The binder covers a patch of β-strands and adjoining loops on a DUF503 domain-containing protein from Syntrophomonadaceae. The target's F11, P13, Y14 and I87 offer nonpolar surface, while E9, R51 and E85 carry charges.

Target sequence: MYVIYGHCELFLPYAANLKDKRMVIRSILDRLKKRINISALEIKYQDLWQRSMLGFAAVAASQTDLNLIREAVRSTLDLHLSEAEIIGLNFDIIPIISD

Starting nanobody (VHH): QVQLQESGGGLVQAGGSLRLSCAASGNISNALFLGWYRQAPGKERELVASIFRQTKLFYADSVKGRFTISRDNAKNTVYLQMNSLKPEDTAVYYCAAYFTEPSSSNPRGGHLAEYWGQGTQVTVSS

Predicted structure:
């Protein structure tokens, strides 16, 4: 059993104002949360039009679940590539030790 | 680190033309994004024109067909040719460059570096 967490830095080349950026970010976060059970939000650059950093965390029961979570995050971001460029995407994994 | 300096602003009559230049102190050929922005008094800064990933051009609807972004990598300079100028084009114009850089604390994580010029005034009289 694992905790997987990480962050993604995004660049939005054509966002014209904060509303445009927030609309794209909300779409990404809403789609991701519909696909998997994950905590996700914007963690940096909330007031910048063309930059964002998303943070996320989830519990995984197996290596298969870890792979599904990583793929869901990447494929959700890939669906928005016309609006948001992936600058960096980082995952970390913490094993949950049972007594 | 890259420094950007705009030039070529000034006063011009409506219907006239100006060419803005943005001289970079470093290599811009690998920039993720090169852009011209403008900010009129009392308004938010807006993207006017850009080059994304070296080849993808963008123009704001208000300037399409009148403005042309270009660059000269040998001179490390970005240009904005502004034709058929209108009083509504009056603003301070800014040049910006965005680069991707690997993180020094996490080599697999990229991060964005952004650089801005100080701006050049364009005033279009009727």
């Amino acid at each position: 059993m694992y905790v997987i967490y990480g962050h993604c830095e995004l660049f939005l080349p054509y966002a014209a104002n904060l509303k445009d950026k927030r609309m794209v970010i909300r779409s990404i976060l809403d789609r991701l949360k519909k696909r998997i059970n994950i905590s996700a939000l914007e963690i940096k650059y909330q007031d910048l039009w063309q930059r964002s950093m998303l943070g996320f965390a989830a519990v995984a029961a197996s290596q298969t679940d870890l792979n599904l979570i990583r793929e869901a995050v990447r494929s959700t971001l890939d669906l928005h590539l016309s609006e948001a460029e992936i600058i960096g995407l980082n995952f970390d994994i913490i094993p949950i030790i049972s007594d | 680190q890259v420094q950007l300096q705009e030039s070529g602003g000034g006063l011009v009559q409506a219907g006239g033309s100006l060419r803005l230049s943005c001289a970079a102190s470093g290599n811009i050929s690998n920039a993720l994004f090169l852009g011209w922005y403008r900010q009129a008094p009392g308004k938010e800064r807006e993207l006017v024109a850009s080059i994304f990933r070296q080849t993808k051009l963008f123009y704001a609807d208000s300037v399409k067909g009148r403005f042309t972004i270009s660059r000269d990598n040998a001179k490390n300079t970005v240009y904005l040719q502004m034709n058929s100028l209108k009083p509504e084009d009056t603003a301070v114009y800014y040049c910006a460059a965005y680069f991707t850089e690997p993180s020094s604390s996490n080599p697999r994580g990229g991060h964005l570096a952004e650089y801005w010029g100080q701006g050049t005034q364009v005033t279009v009289s009727s």

Residues are numbered sequentially along each chain, not by an antibody scheme. All structures and outcomes here are computed, and none is measured.

The nanobody's L32, F33, F52, Y98 and L112 gather around the target's F11. Its R53 and E114 form salt bridges with the target's E85 and R51, respectively. Each variant is compared with the template, the best design so far, which is initially the starting nanobody. Substituted positions always belong to the binder, and the residues they contact to the target.

## Variant 1

In F52Y/R108S/A113Y/E114Q, the original F52 of CDR2 lies against F11, P13 and E85. In CDR3, E114 pairs with R51, while R108 and A113 have no lasting contact. Following these substitutions, predicted binding is reduced.

Y52 adds a hydrogen bond to E85 and contact with Y14, S108 meets L89, and Y113 finds no partner. Q114 keeps only a hydrogen bond to R51, and the binder's L112 loses its backbone bond to E9. These polar losses may outweigh the gains.

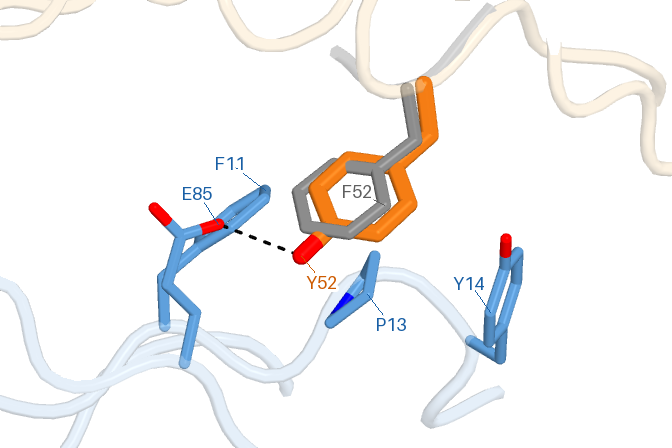
F52Y beside the target's F11, P13, Y14 and E85, with the old side chain gray, the new one orange and target residues blue. Each close-up shows one of several predicted models, with close polar atoms joined by dashes; only those that persist from model to model count as bonds in the text.

## Variant 2

K56F/F58M/L112T alters CDR2, where K56 grazes Y14 and F58 rests on it. In CDR3, L112 contacts F11, R51 and I87, and its backbone hydrogen-bonds to E9 and R51. The variant's predicted grip is far looser than before.

No reliable binding mode emerges. Short, polar threonine probably cannot fill the leucine's space, though the CDR2 changes may contribute.

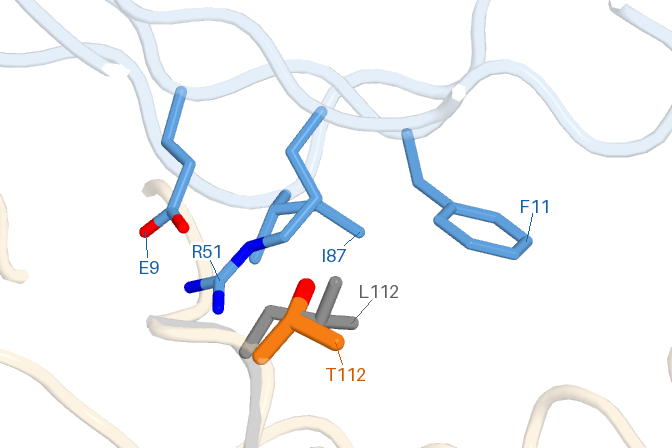
L112T, overlaid on the template's pose, with the target's E9, F11, R51 and I87.

## Variant 3

Y98F/R108G/G109L/E114Q lies wholly in CDR3. Y98 touches F11, R108 has no steady partner, G109 brushes N90, and E114 pairs with R51. With these substitutions, computed binding goes down.

F98 retains F11, L109 reaches H7, G88 and N90, and the binder's L32 gains E85. However, Q114 hardly reaches R51, and the hydrogen bonds from the binder's N106 to N90 and L112 to E9 disappear. As in variant 1, losing the salt bridge is a plausible cost, although both variants also replace R108.

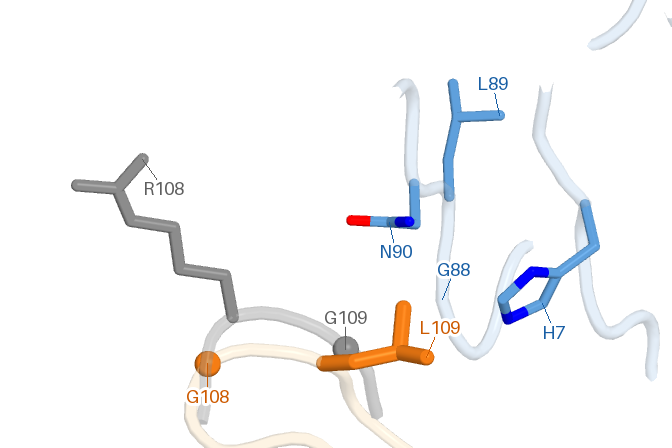
G109L and R108G with the target's H7, G88, L89 and N90.

## Variant 4

F33W/S50R/F52W enlarges F33 of CDR1, which covers F11 and P13, and F52, which shares those partners and touches E85. S50 of CDR2 makes no regular contact. Given these changes, the binder is predicted to bind much worse.

The complex cannot be modelled with confidence. Three larger side chains may overcrowd the space around F11 and P13.

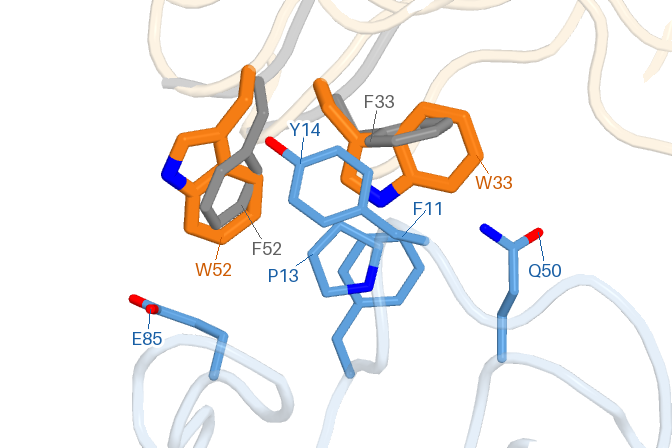
F52W and F33W, overlaid on the template's pose, near the target's F11, P13, Y14 and E85.

## Variant 5

S50F/T100Y/R108Y/G110T replaces the unengaged S50 and R108, along with two further CDR3 residues: T100, which rests on I87, and G110, which skims E9, I87 and G88. So edited, the binder is expected to bind less strongly.

F50 reaches P13 and Y14, Y100 keeps I87, Y108 meets H7 and N90, and T110 just brushes E9. Yet the binder's N106 loses its bond to N90, and L112 no longer lies against R51. The added bulk may unsettle CDR3.

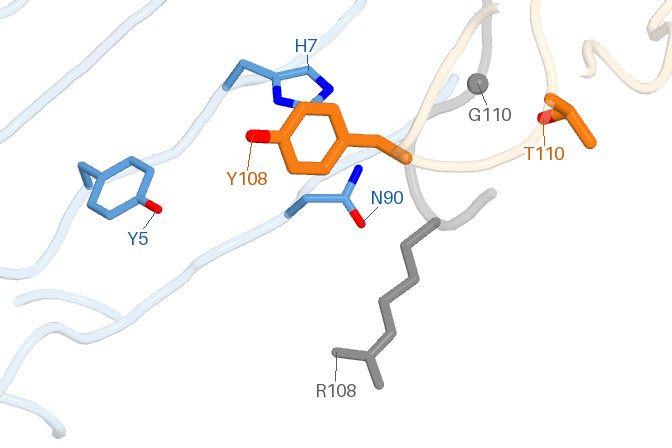
R108Y and G110T near the target's Y5, H7 and N90, with the template overlaid on the new pose.

## Variant 6

F33K/S50W/F52L/G109Y removes both phenylalanines covering F11 and P13, and enlarges the free S50 and G109, which lightly touches N90. Following these substitutions, predicted binding is sharply reduced.

No dependable pose results. A charged lysine and a smaller leucine are probably poor replacements for rings on this nonpolar patch.

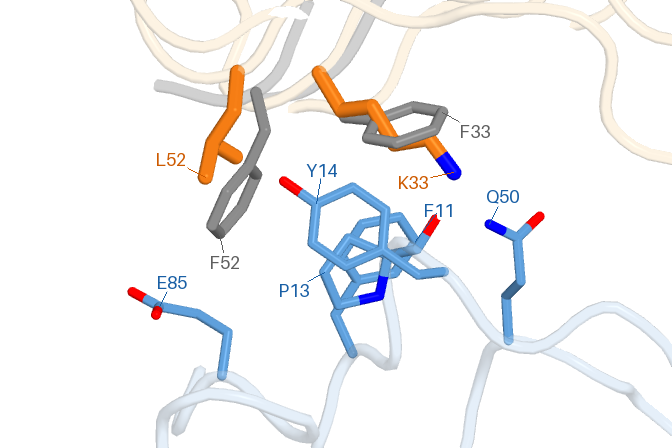
F52L and F33K, overlaid on the template's pose, near the target's F11, P13, Y14 and E85.

## Variant 7

F33T/F52L/G110W/H111F replaces the same phenylalanines, plus G110 and H111, both in glancing contact with E9 and I87. The modelled grip is much looser than before.

The binder's placement is again uncertain. The loss of both rings, shared with variant 6, is a likely cause, but crowding in CDR3 cannot be excluded.

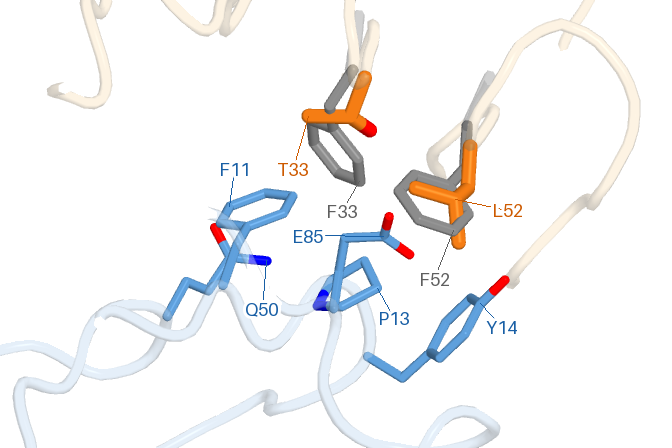
F52L and F33T near the target's F11, P13, Y14 and E85.

## Variant 8

S50H/T100N changes S50, which has no stable partner, and T100, which sits on I87. If these substitutions are made, predicted binding goes down.

H50 contacts P13 and Y14, while N100 keeps I87 and hydrogen-bonds to its backbone. These apparent gains do not explain the result, though every variant that enlarges S50 has fared worse.

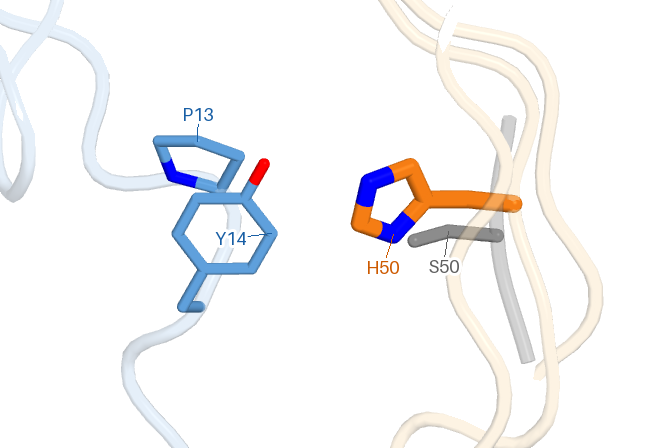
S50H with the target's P13 and Y14.

## Variant 9

F52Y/T100K/S104P revisits F52, against F11, P13 and E85, and T100, against I87. S104 of CDR3 has no sustained contact. Given these substitutions, the binder is predicted to bind better, and this variant becomes the template.

Y52 trades F11 for Y14 and hydrogen-bonds to E85. K100 retains I87 while forming a salt bridge with E85 and a hydrogen bond to the backbone of I86. The binder's L32 also gains E85, and P104 remains unengaged. Lysine seems well suited here, with a nonpolar stem for I87 and a charged tip for E85. Because F52Y also appears in the weaker variant 1, it evidently does not guarantee a gain.

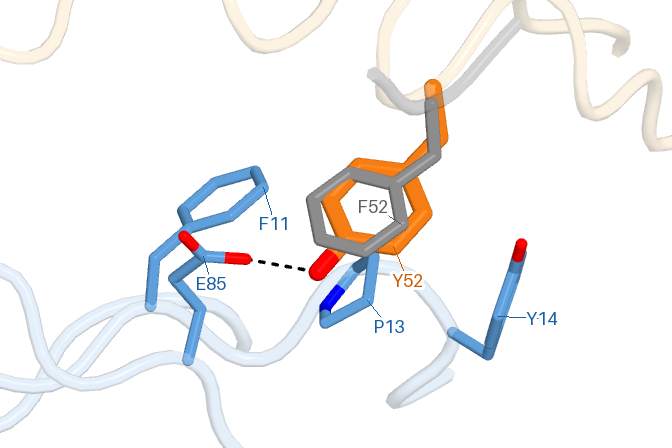
F52Y with the target's F11, P13, Y14 and E85.

## Variant 10

L32Y/Y98S enlarges L32 of CDR1, now touching F11 and E85, and shrinks Y98, which borders F11. The edited binder is predicted to bind far less strongly.

No convincing pose is found. Serine would leave a gap beside F11, and tyrosine may not fit the leucine's place.

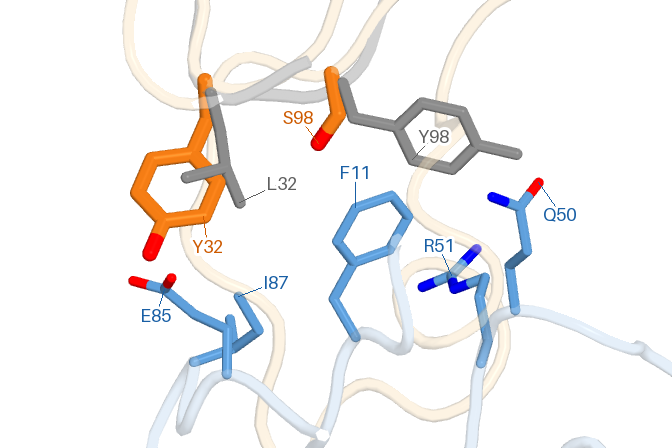
L32Y and Y98S, overlaid on the template's pose, near the target's F11, R51, E85 and I87.

## Variant 11

Y52K/Y98R replaces Y52, which contacts P13, Y14 and E85, and Y98, beside F11. Following these substitutions, computed binding is greatly reduced.

The model settles on no trustworthy arrangement. Flexible, charged chains probably cannot reproduce the flat faces of the rings, and R98 would bring a positive charge near the target's R51.

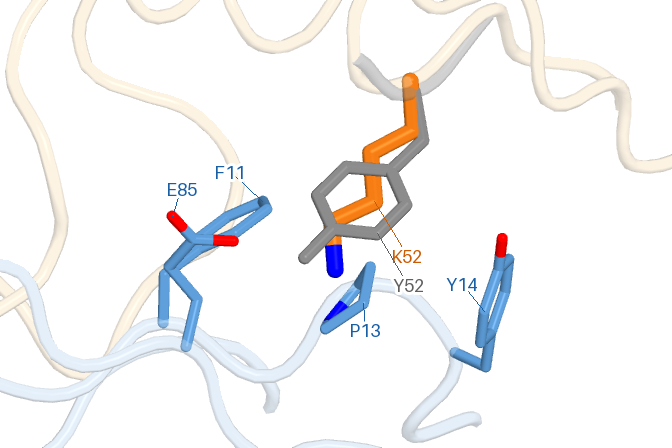
Y52K, overlaid on the template's pose, with the target's F11, P13, Y14 and E85.

## Variant 12

F58K/Y98F changes the ring resting on Y14 and removes the hydroxyl from the ring touching F11. The predicted grip is tighter than before, and both substitutions enter the template.

K58 still lies along Y14, and F98 keeps F11. The binder's R108 loses a backbone hydrogen bond with L89, but also its closeness to the target's like-charged R74. Relief of that repulsion may help. Neither substitution can be credited alone, and Y98F also occurs in the weaker variant 3.

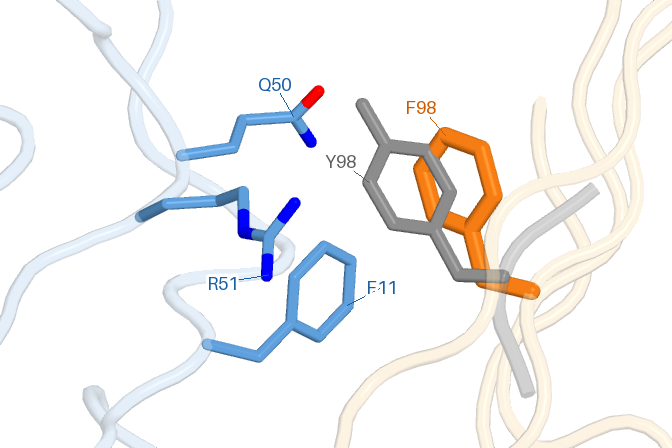
Y98F with the target's F11, Q50 and R51.

## Variant 13

F33M/K58N replaces F33, spanning F11 and P13, and K58, alongside Y14. With these changes, predicted binding goes down steeply.

M33 holds F11 but not P13, and N58 loses Y14. The pose shifts, bringing the binder's Y52 onto F11 and separating its framework E44 from W49. Support for the P13–Y14 loop appears important to the binder's orientation.

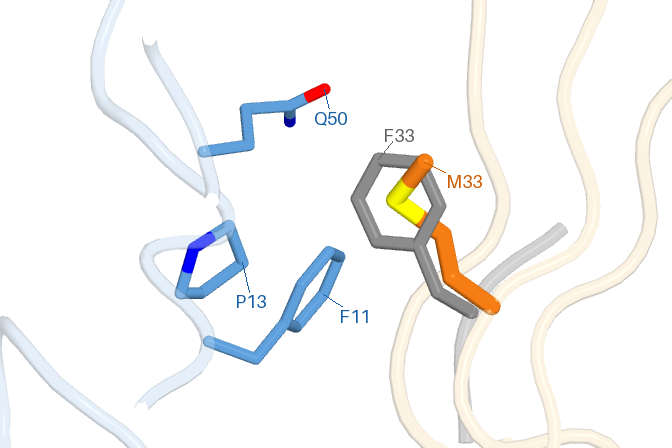
F33M with the target's F11, P13 and Q50.

## Variant 14

Y52V/K100T/G110K replaces Y52 and K100, both bonded to E85, and G110, which skims E9, I87 and G88. Given these substitutions, the binder is expected to bind much worse.

V52 keeps P13 and Y14 but cannot hydrogen-bond to E85. T100 loses the bonds to E85 and I86 and only grazes I87. K110 adds no firm contact, and the binder's E44 leaves W49. The pattern suggests that the polar network around E85 matters.

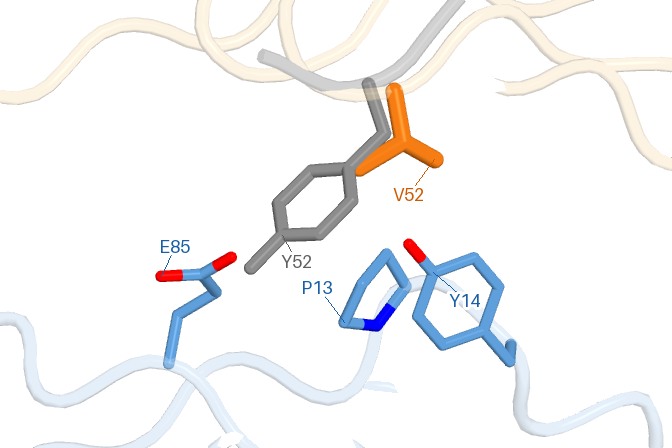
Y52V with the target's P13, Y14 and E85.

## Variant 15

S103T/S105G/G109L/G110H alters two CDR3 serines without steady contacts and two glycines. G109 lightly touches the strand from I87 to N90, and G110 skims E9, I87 and G88. So edited, the binder is expected to bind more strongly, and it becomes the template.

L109 settles against G88 and N90, H110 makes only light contact, and T103 and G105 stay free. The binder's Y52 regains F11, while N106 loses its bond to N90. Leucine plausibly covers strand surface left open by G88's lack of a side chain. G109L also appears in the weaker variant 3, so any benefit seems to depend on context, perhaps on retaining E114.

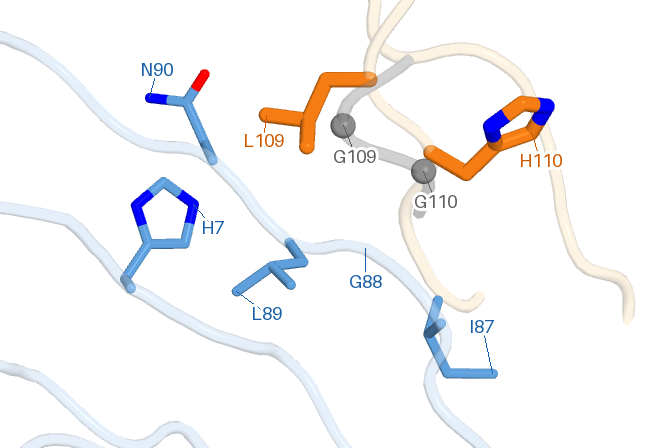
G109L and G110H with the target's H7, I87, G88, L89 and N90.

## Variant 16

F33L/Y52Q/K58R/E114G replaces F33 and Y52, both on F11 and P13, with Y52 also engaging Y14 and E85. K58 lies along Y14 and now hydrogen-bonds to its backbone, and E114 pairs with R51. Following these substitutions, predicted binding is severely reduced.

No credible pose remains. Two rings and a salt bridge are removed together, so their individual costs cannot be separated.

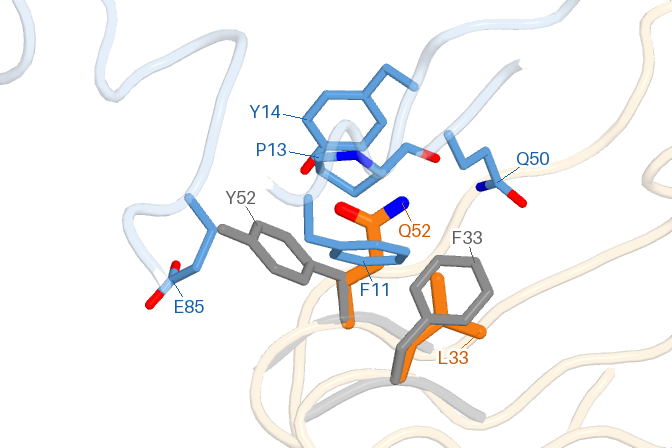
Y52Q and F33L, overlaid on the template's pose, near the target's F11, P13, Y14 and E85.

## What the surface favors

The best design is variant 15, which carries F52Y/F58K/Y98F/T100K/S103T/S104P/S105G/G109L/G110H. Its interface is modelled with confidence, and it is predicted to bind far better than the starting nanobody.

Final sequence: QVQLQESGGGLVQAGGSLRLSCAASGNISNALFLGWYRQAPGKERELVASIYRQTKLKYADSVKGRFTISRDNAKNTVYLQMNSLKPEDTAVYYCAAFFKEPTPGNPRLHHLAEYWGQGTQVTVSS

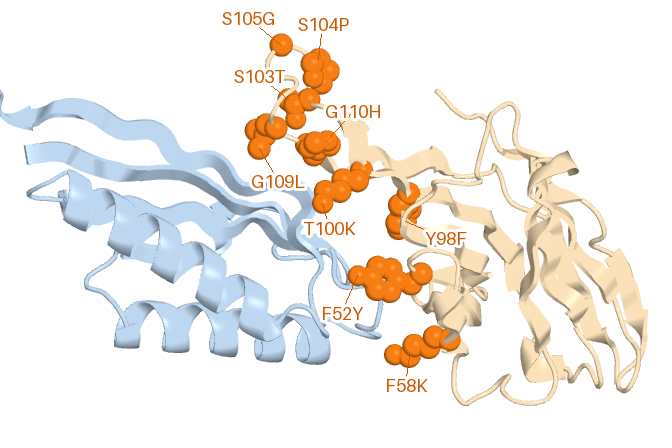
The final complex, with the target pale blue, the binder pale orange and side chains that differ from the start as orange spheres.

The predictions favor a close-fitting nonpolar cluster around the target's F11 and P13: leucines at binder positions 32 and 112, phenylalanine at 33, and six-membered rings at 52 and 98. Around it they favor matched polar groups, with the binder's Y52, R53 and K100 meeting E85 and its E114 meeting R51. At the margins, a long side chain at 58 lies along Y14, and leucine at 109 can cover G88 and N90.

The predictions disfavor replacing the central rings with smaller or charged residues, crowding the cluster, enlarging S50, or removing the charge at 100 or 114. These preferences are inferred from combined substitutions, and a gain in contacts does not by itself bring a gain in predicted binding.